Substitutions in a nanobody against a NifB/NifX family protein

The target is a NifB/NifX family molybdenum-iron cluster-binding protein from Desulfobulbus, and the sequence used may be just one domain of it.

Target sequence: MKIAFTVAGTDMSAAIDPRFGRCFGFLIYNLDDDTFAMHENKNREAAHGAGIQSAESLVRSGAQAVITGQCGPKAFQVLRTAGIKIFATTATGVADALTLYRQGRLPEISAPHAQGRGR

The binder is a nanobody, which starts from this sequence: QVQLQESGGGLVQAGGSLRLSCAASGRTTIPHIMGWFRQAPGKEREFVTAISQGGGRTNYADSVKGRFTISRDNAKNTAYLQMNSLKPEDTAVYYCAGGWGNTLTRESEVQYWGQGTQVTVSS

This is the structural model for those sequences.
């Protein structure tokens, strides 16, 4: 089973990137063997549709869930249609978020967040 | 920074057992992979064993397979090395090691080292 984290770094020491569509990258974690692969998000600088394009890239990765801070409405629709579960985290690091996910302590997102979360 | 601190080393007769502990502390989370290397007198430091965060992957050097068992308790931020059927060739300083990558089988992959604990196996 593969899951994805939105990250600001390249290995398990990375911080969580709370943005889905414009995150720095995706860390695809294999829960069966505890290996991972990091993919830079080339869609983060898209003029339009970063959320949709990022979600489509994630669907192609084979991940069955994504752990992120928030998810905009267009990305949410793409992920939900593909059957990808979306979990919210406030953890600062990927390793901590993975621990919380394994413990079942991350809430599943049932509704989208506003695009480009206001400050 | 992560700090690693070993305990449990000592003198034991051949055929005996020891259990080493490695406690991780610091401002960051415990390393994704924890493990052990050892250095016998006059030899290069060599890989012994490693375990991933979820325990989904364990690796053992061929020389210790079947005799040594690695485990970790993430709630206590501690890794354990159970060493059974000890032989005089197991005599070495044992170093706890930690890293954030996919593997921890070579020194170049180690980002954090413990200070080492002496294990001496008498014949």
């Amino acid at each position: 089973m593969k899951i994805a984290f939105t990250v600001a770094g390249t290995d398990m020491s990375a911080a969580i990137d709370p943005r889905f569509g414009r995150c720095f990258g995706f860390l695809i974690y294999n829960l069966d063997d505890d290996t991972f692969a990091m993919h830079e998000n080339k869609n983060r600088e898209a003029a339009h549709g970063a959320g949709i394009q990022s979600a489509e890239s994630l669907v192609r990765s084979g991940a069955q869930a994504v752990i992120t801070g928030q998810c905009g409405p267009k990305a949410f629709q793409v992920l939900r249609t593909a059957g990808i579960k979306i979990f919210a985290t406030t953890a600062t690091g990927v390793a901590d978020a993975l621990t919380l996910y394994r413990q079942g302590r991350l809430p599943e997102i049932s509704a989208p967040h506003a695009q480009g979360r206001g400050r | 920074q992560v700090q690693l601190q070993e305990s449990g080393g000592g003198l034991v007769q051949a055929g005996g057992s020891l259990r080493l502990s490695c406690a991780a502390s610091g401002r960051t989370t415990i390393p994704h992979i924890m493990g052990w290397f050892r250095q016998a007198p006059g030899k290069e430091r060599e890989f012994v064993t490693a375990i991933s965060q979820g325990g989904g992957r364990t690796n053992y050097a061929d020389s210790v397979k079947g005799r040594f068992t690695i485990s970790r308790d993430n709630a206590k931020n501690t890794a354990y090395l159970q060493m059974n059927s000890l032989k005089p060739e197991d005599t070495a300083v044992y170093y706890c090691a930690g890293g954030w990558g996919n593997t921890l089988t070579r020194e170049s992959e180690v980002q954090y080292w413990g200070q080492g604990t002496q294990v001496t196996v008498s014949s």

Residues are numbered sequentially along each chain, without an antibody numbering scheme. All structures are models, and every effect on binding comes from computation rather than experiment.

The site on the target combines a loop carrying Asp11, Met12 and Ser13, strand residues Tyr29, Asp34, Thr35 and Phe36, a loop with Asp32 and Asp33, and a helix presenting Ala95, Asp96, Leu98, Thr99 and Arg102.

In the starting binder, CDR1 places Thr29 against the helix and His32 against the target's Met12 and Tyr29. CDR2 surrounds the target's Asp34, hydrogen bonding to it through Ser52 and the backbone of Gly54, Gly55 and Gly56, while Gln53 reaches the helix and Arg57 meets the target's Asp33 and Thr35. In CDR3, Trp100 lies against the target's Met12 and Ser13, and Asn102 against its Thr35 and Phe36. Substitutions always refer to the binder. Each variant is made from the template, the best design so far, and compared with it.

H32L, in CDR1, is predicted to be strongly deleterious. The binder's His32 rests against the target's Met12 and Tyr29 and hydrogen bonds to the backbone of its Asp34. With leucine, the complex can no longer be modelled reliably. Leucine has neither a flat ring nor a polar group, and either loss could be responsible.

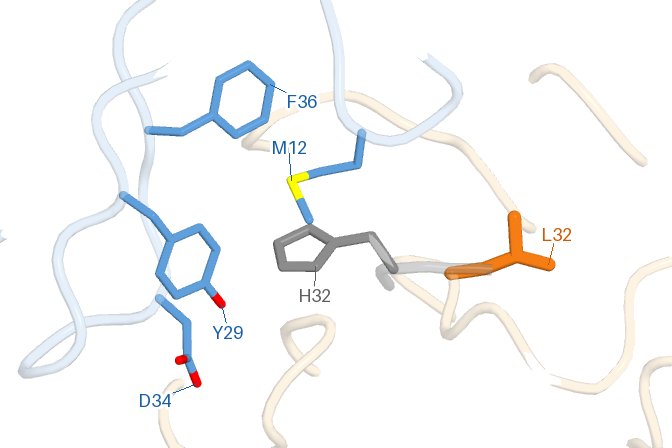
H32L beside the target's Met12, Tyr29, Asp34 and Phe36, with the old side chain in gray, the new one in orange and target residues in blue. The close-ups each come from a single predicted structure, whose polar contacts are dashed; the discussion ignores those that don't recur across predictions.

Q53R, in CDR2, is predicted to be neutral. Glutamine contacts the target's Leu98 and hydrogen bonds to its Thr99, whereas arginine only grazes these residues, Ala95 and Asp34. Giving up the hydrogen bond has no evident cost, which suggests that it contributes little. The starting design remains the template.

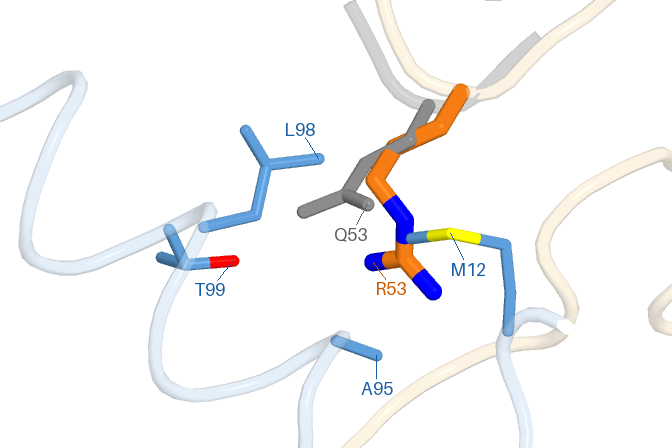
Q53R with the target's Met12, Ala95, Leu98 and Thr99.

The combination S52G/G56R/N102L is predicted to be deleterious. In CDR2, Gly52 lacks the hydroxyl that bonded to the target's Asp34, Arg56 only brushes the acidic loop, and the backbone bonds from positions 55 and 56 to Asp34 disappear. In CDR3, Leu102 still touches the target's Thr35 and Phe36 but cannot hydrogen bond through its side chain. The binder's Trp100 gains contact with the target's Ala95. A loosened hold on Asp34 is a plausible cause, although no single substitution can be blamed.

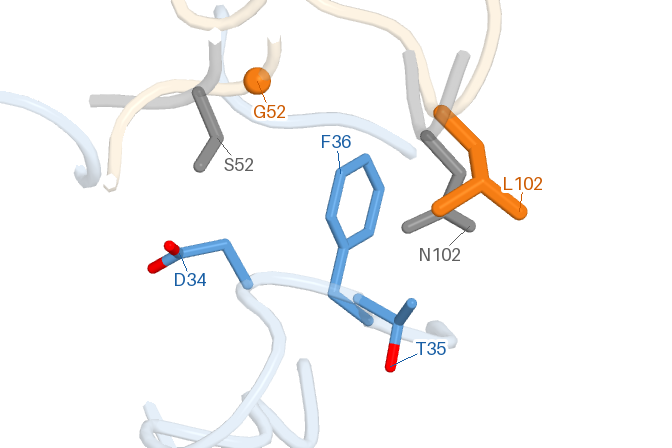
N102L and S52G with the target's Asp34, Thr35 and Phe36.

For H32K/Q53L/N102M, the predicted effect is strongly deleterious. The original side chains all make hydrogen bonds, to the target's Asp34, Thr99 and Phe36 respectively, and the variant yields no trustworthy complex in which to examine their replacements. As with H32L, the ring at binder position 32 is gone, but the other substitutions may contribute too.

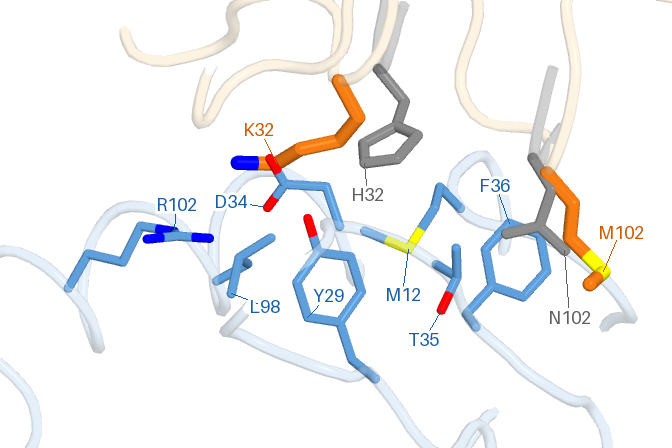
H32K and N102M with target residues including Met12, Tyr29, Asp34, Thr35 and Phe36.

G54K is predicted to be strongly deleterious. The binder's Gly54 offers a backbone hydrogen bond to the target's Asp34, and with lysine the model finds no dependable binding arrangement. A positive charge might seem suited to an aspartate, but this turn probably needs the small size or backbone freedom of glycine.

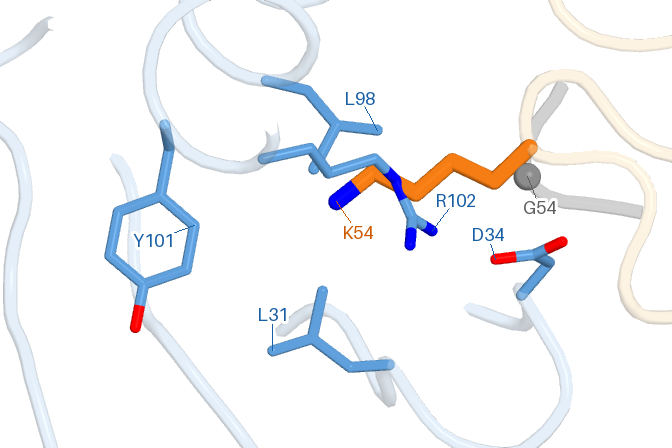
G54K, with the variant laid onto the earlier design's pose, among the target's Leu31, Asp34, Leu98, Tyr101 and Arg102.

At the CDR3 glycine, G101W is predicted to be deleterious. Glycine makes only glancing contact with the target's Phe36, while tryptophan reaches its Asp11, resting against it and forming a hydrogen bond. The added contacts do not explain the outcome. One possibility is that the bulky residue strains the loop between the binder's Trp100 and Asn102.

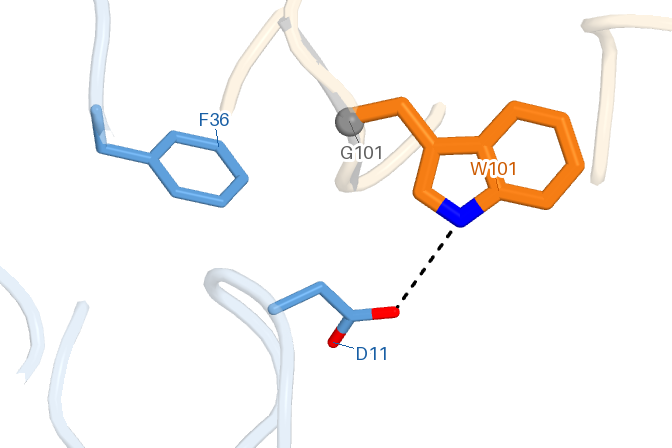
G101W with the target's Asp11 and Phe36.

The next variant, N102G, is predicted to be strongly deleterious. The binder's Asn102 lies along the target's Thr35 and Phe36 and hydrogen bonds to the Phe36 backbone. Glycine keeps no stable contact, and a new bond from the binder's Gln53 to the target's Arg102 does not compensate. Removing the side chain altogether may both uncover this strand and leave CDR3 too flexible.

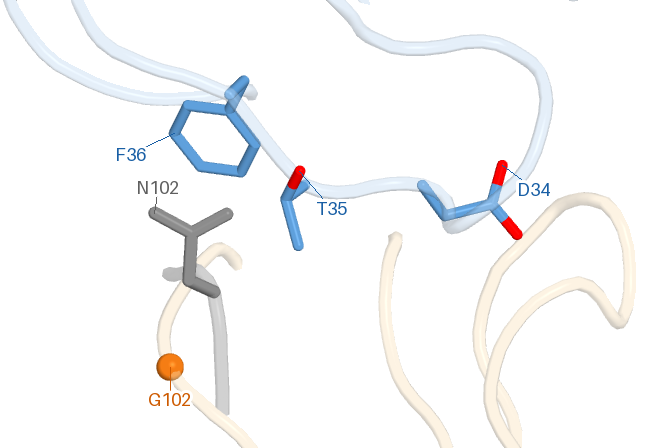
N102G with the target's Asp34, Thr35 and Phe36.

Back in CDR2, G56E is predicted to be strongly deleterious. The glycine's backbone bond to the target's Asp34 is lost, glutamate finds no lasting partner, and the nanobody adopts a different pose. Repulsion is the likely reason, since the substitution brings a carboxylate toward the target's Asp32, Asp33 and Asp34.

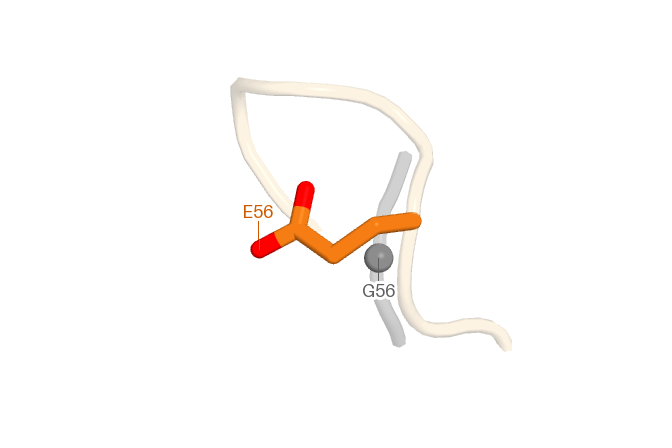
G56E, with the old binder laid onto the new pose and no target residue close enough to be drawn.

At the same position, G56A is predicted to be beneficial. Alanine preserves the backbone bond to the target's Asp34 and adds contact with both Asp33 and Asp34. Elsewhere, the binder's His32 now meets the target's Phe36, and its Gln53 bonds to the target's Arg102. The methyl group probably adds close contact and steadies the loop without bringing a negative charge. This variant becomes the template.

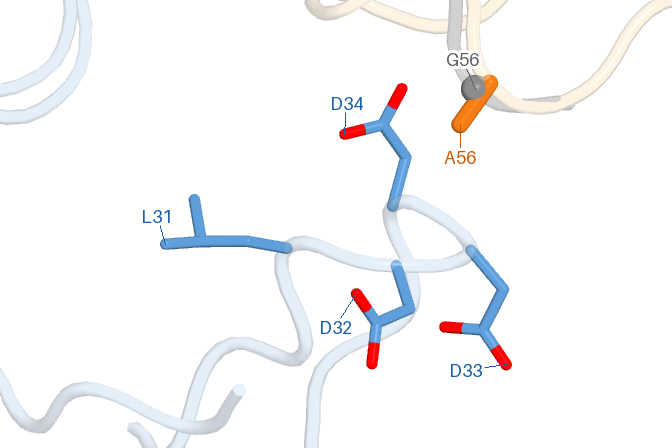
G56A with the target's Leu31, Asp32, Asp33 and Asp34.

Q53R/A56R/N102G is predicted to be strongly deleterious. In the template, these positions engage the target's helix, acidic loop and Phe36 strand, respectively, but the variant has no reliable docked structure. N102G was very costly by itself and could be enough to account for this, so little can be concluded about either arginine.

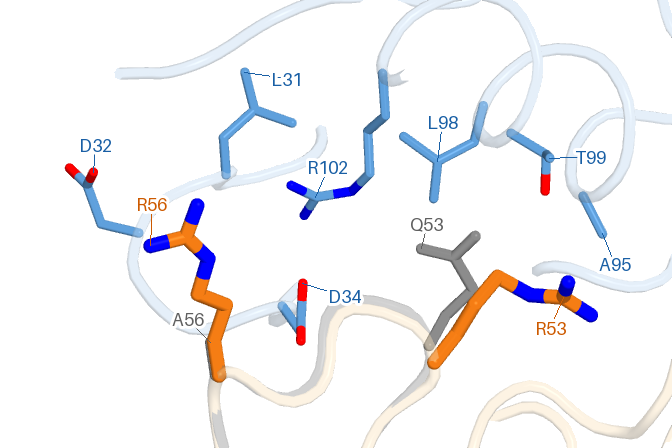
A56R and Q53R with target residues including Asp32, Asp34, Leu98, Thr99 and Arg102.

With Q53M, the predicted effect is beneficial. Glutamine touches the target's Leu98 and hydrogen bonds to its Thr99 and Arg102. Methionine gives up that bonding and settles against Ala95 and Leu98. This part of the helix appears to reward a flexible nonpolar side chain more than exposed hydrogen bonds, which must compete with water. That also fits the neutral result for arginine, which made little contact here. The template now carries Q53M/G56A.

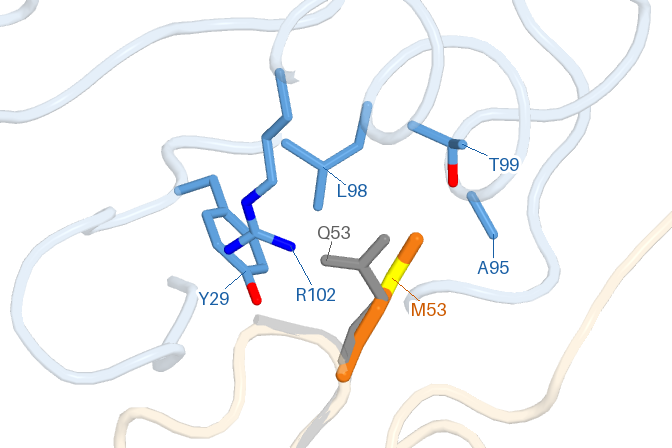
Q53M with the target's Tyr29, Ala95, Leu98, Thr99 and Arg102.

In CDR1, P31I is predicted to be neutral. Neither proline nor isoleucine makes sustained contact with the target, but the neighbors shift. The binder's Thr29, Ile30 and His32 gain contacts with the target's Thr99, Ser13 and Asp34, respectively. Meanwhile His32 loses a hydrogen bond that it makes to the target's Tyr29 in this template, and the binder's Asn102 leaves the target's Thr35. The gains and losses seem to cancel, and the template is unchanged.

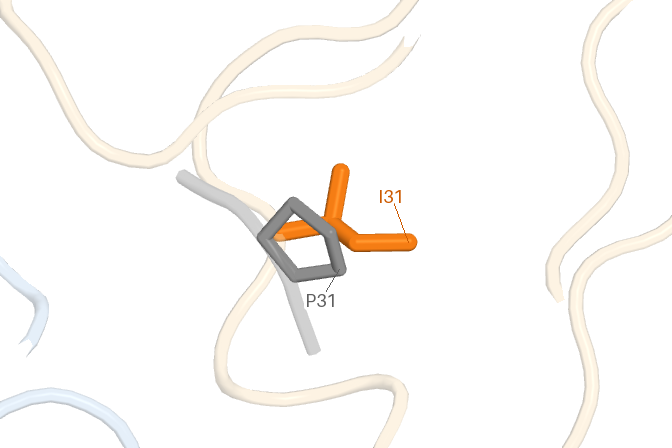
P31I, with no target residue close enough to be drawn.

A56R is also predicted to be neutral. Arginine keeps alanine's contacts with the target's Asp33 and Asp34, including the backbone bond, and extends to Asp32 and to a hydrogen bond with the Leu31 backbone. The position therefore has room for a long side chain, suggesting that charge rather than size was the trouble with glutamate. The extra contacts may only repay the cost of immobilizing arginine, and alanine stays.

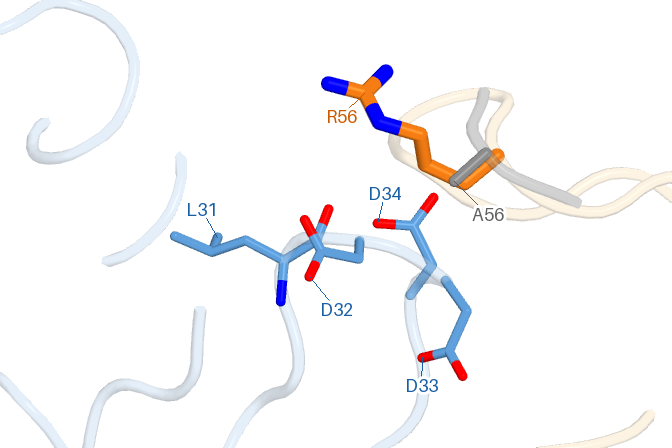
A56R with the target's Leu31, Asp32, Asp33 and Asp34.

The CDR1 variant P31I/H32F/I33L is predicted to be beneficial. Binder positions 31 and 33 have no persistent target contact before or after. Phe32 keeps histidine's contacts with the target's Met12, Tyr29 and Phe36 while giving up its hydrogen bonds to Tyr29 and the Asp34 backbone. The binder's Arg57 and Asn102 lose contact with the target's Asp33 and Thr35, respectively.

Phenylalanine suits these largely nonpolar neighbors, and the contrast with leucine suggests that the ring matters more than hydrogen bonding. Even so, the gain belongs to the combination: P31I alone was neutral, and H32F and I33L are not tested separately. All three substitutions enter the template.

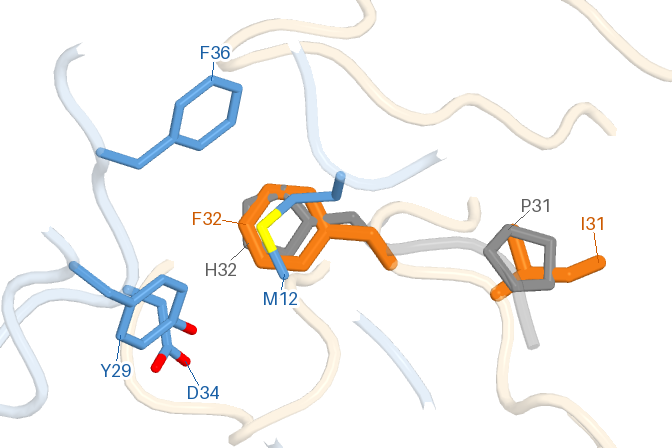
H32F and P31I with the target's Met12, Tyr29, Asp34 and Phe36.

For N102S, the predicted effect is neutral. Asparagine contacts the target's Phe36 and bonds to its backbone, whereas serine only skims that residue. The hydrogen bond is thus apparently dispensable in this template. The earlier penalty for glycine may reflect loop flexibility, or a greater reliance on this contact in the starting design. Asparagine is retained.

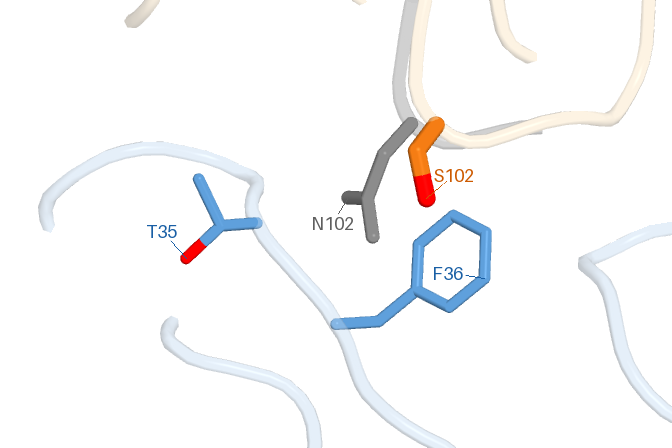
N102S with the target's Thr35 and Phe36.

I30P, in CDR1, is predicted to be neutral. Isoleucine lightly touches the target's Ala95 and Thr99, and proline keeps only a faint contact with Ala95. The binder's Thr29 gains contact with the target's Ala95, and its Arg57 with the target's Asp34. Position 30 seems peripheral enough to accept a rigid residue without gain or loss, and the template keeps isoleucine.

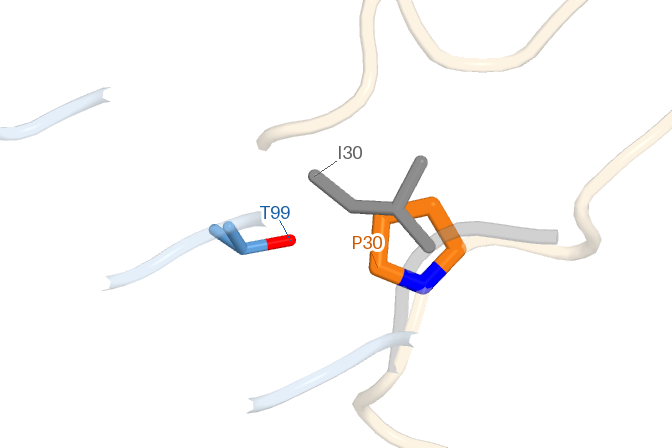
I30P with the target's Thr99.

Tried again on the current template, A56R is predicted to be neutral. Arginine once more keeps alanine's contacts with the target's Asp33 and Asp34, reaches Asp32 and bonds to the Leu31 backbone. This time it also lies near the target's Arg102, where repulsion between like charges may offset some of the attraction to the acidic loop. The template keeps alanine.

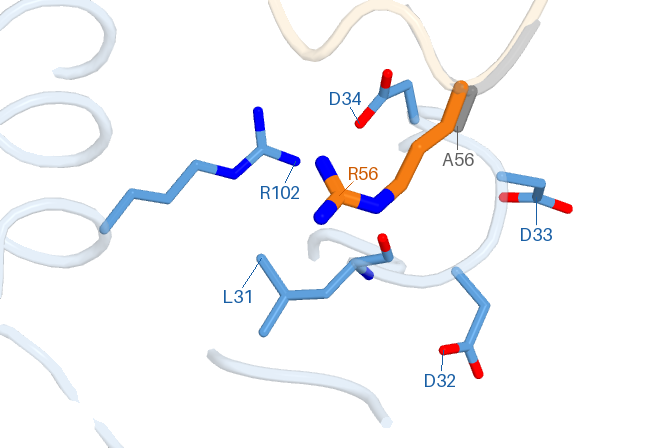
A56R with the target's Leu31, Asp32, Asp33, Asp34 and Arg102.

The best design overall carries P31I/H32F/I33L/Q53M/G56A. It is predicted to bind much better than the starting nanobody, and its interface is modelled with confidence.

Final sequence: QVQLQESGGGLVQAGGSLRLSCAASGRTTIIFLMGWFRQAPGKEREFVTAISMGGARTNYADSVKGRFTISRDNAKNTAYLQMNSLKPEDTAVYYCAGGWGNTLTRESEVQYWGQGTQVTVSS

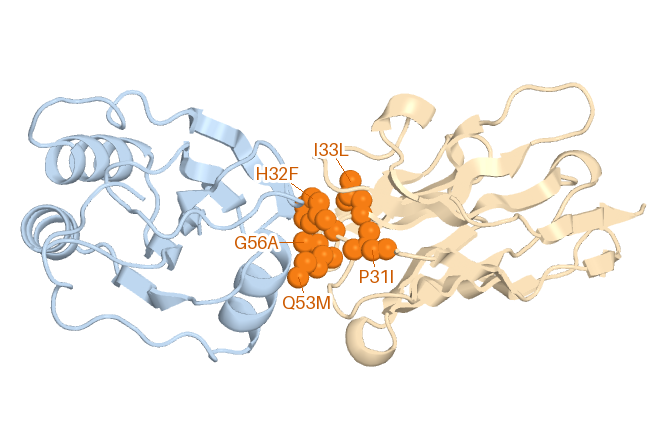
The whole final complex, with the target in pale blue, the binder in pale orange and the side chains that differ from the start as orange spheres.

For this target, the predictions favor a CDR2 that wraps the target's Asp34 in hydrogen bonds from Ser52 and the backbone of positions 54 to 56. They favor keeping glycine at binder position 54 and placing alanine at 56, where arginine does about as well. Nonpolar side chains are favored on either side: methionine at binder position 53 against the target's Leu98, and an aromatic ring at binder position 32 against its Met12, Tyr29 and Phe36. The best design uses phenylalanine there, together with Ile31 and Leu33.

Beside the target's Phe36, the predictions favor a small polar side chain at binder position 102, either asparagine or serine. The binder's Thr29, Arg57 and Trp100 complete the interface, engaging the target's Asp96, the Asp33 to Thr35 segment and Met12, respectively, though none is tested by substitution. The choices the predictions disfavor in the binder are leucine at 32, lysine at 54, a negative charge at 56, tryptophan at 101 and glycine at 102.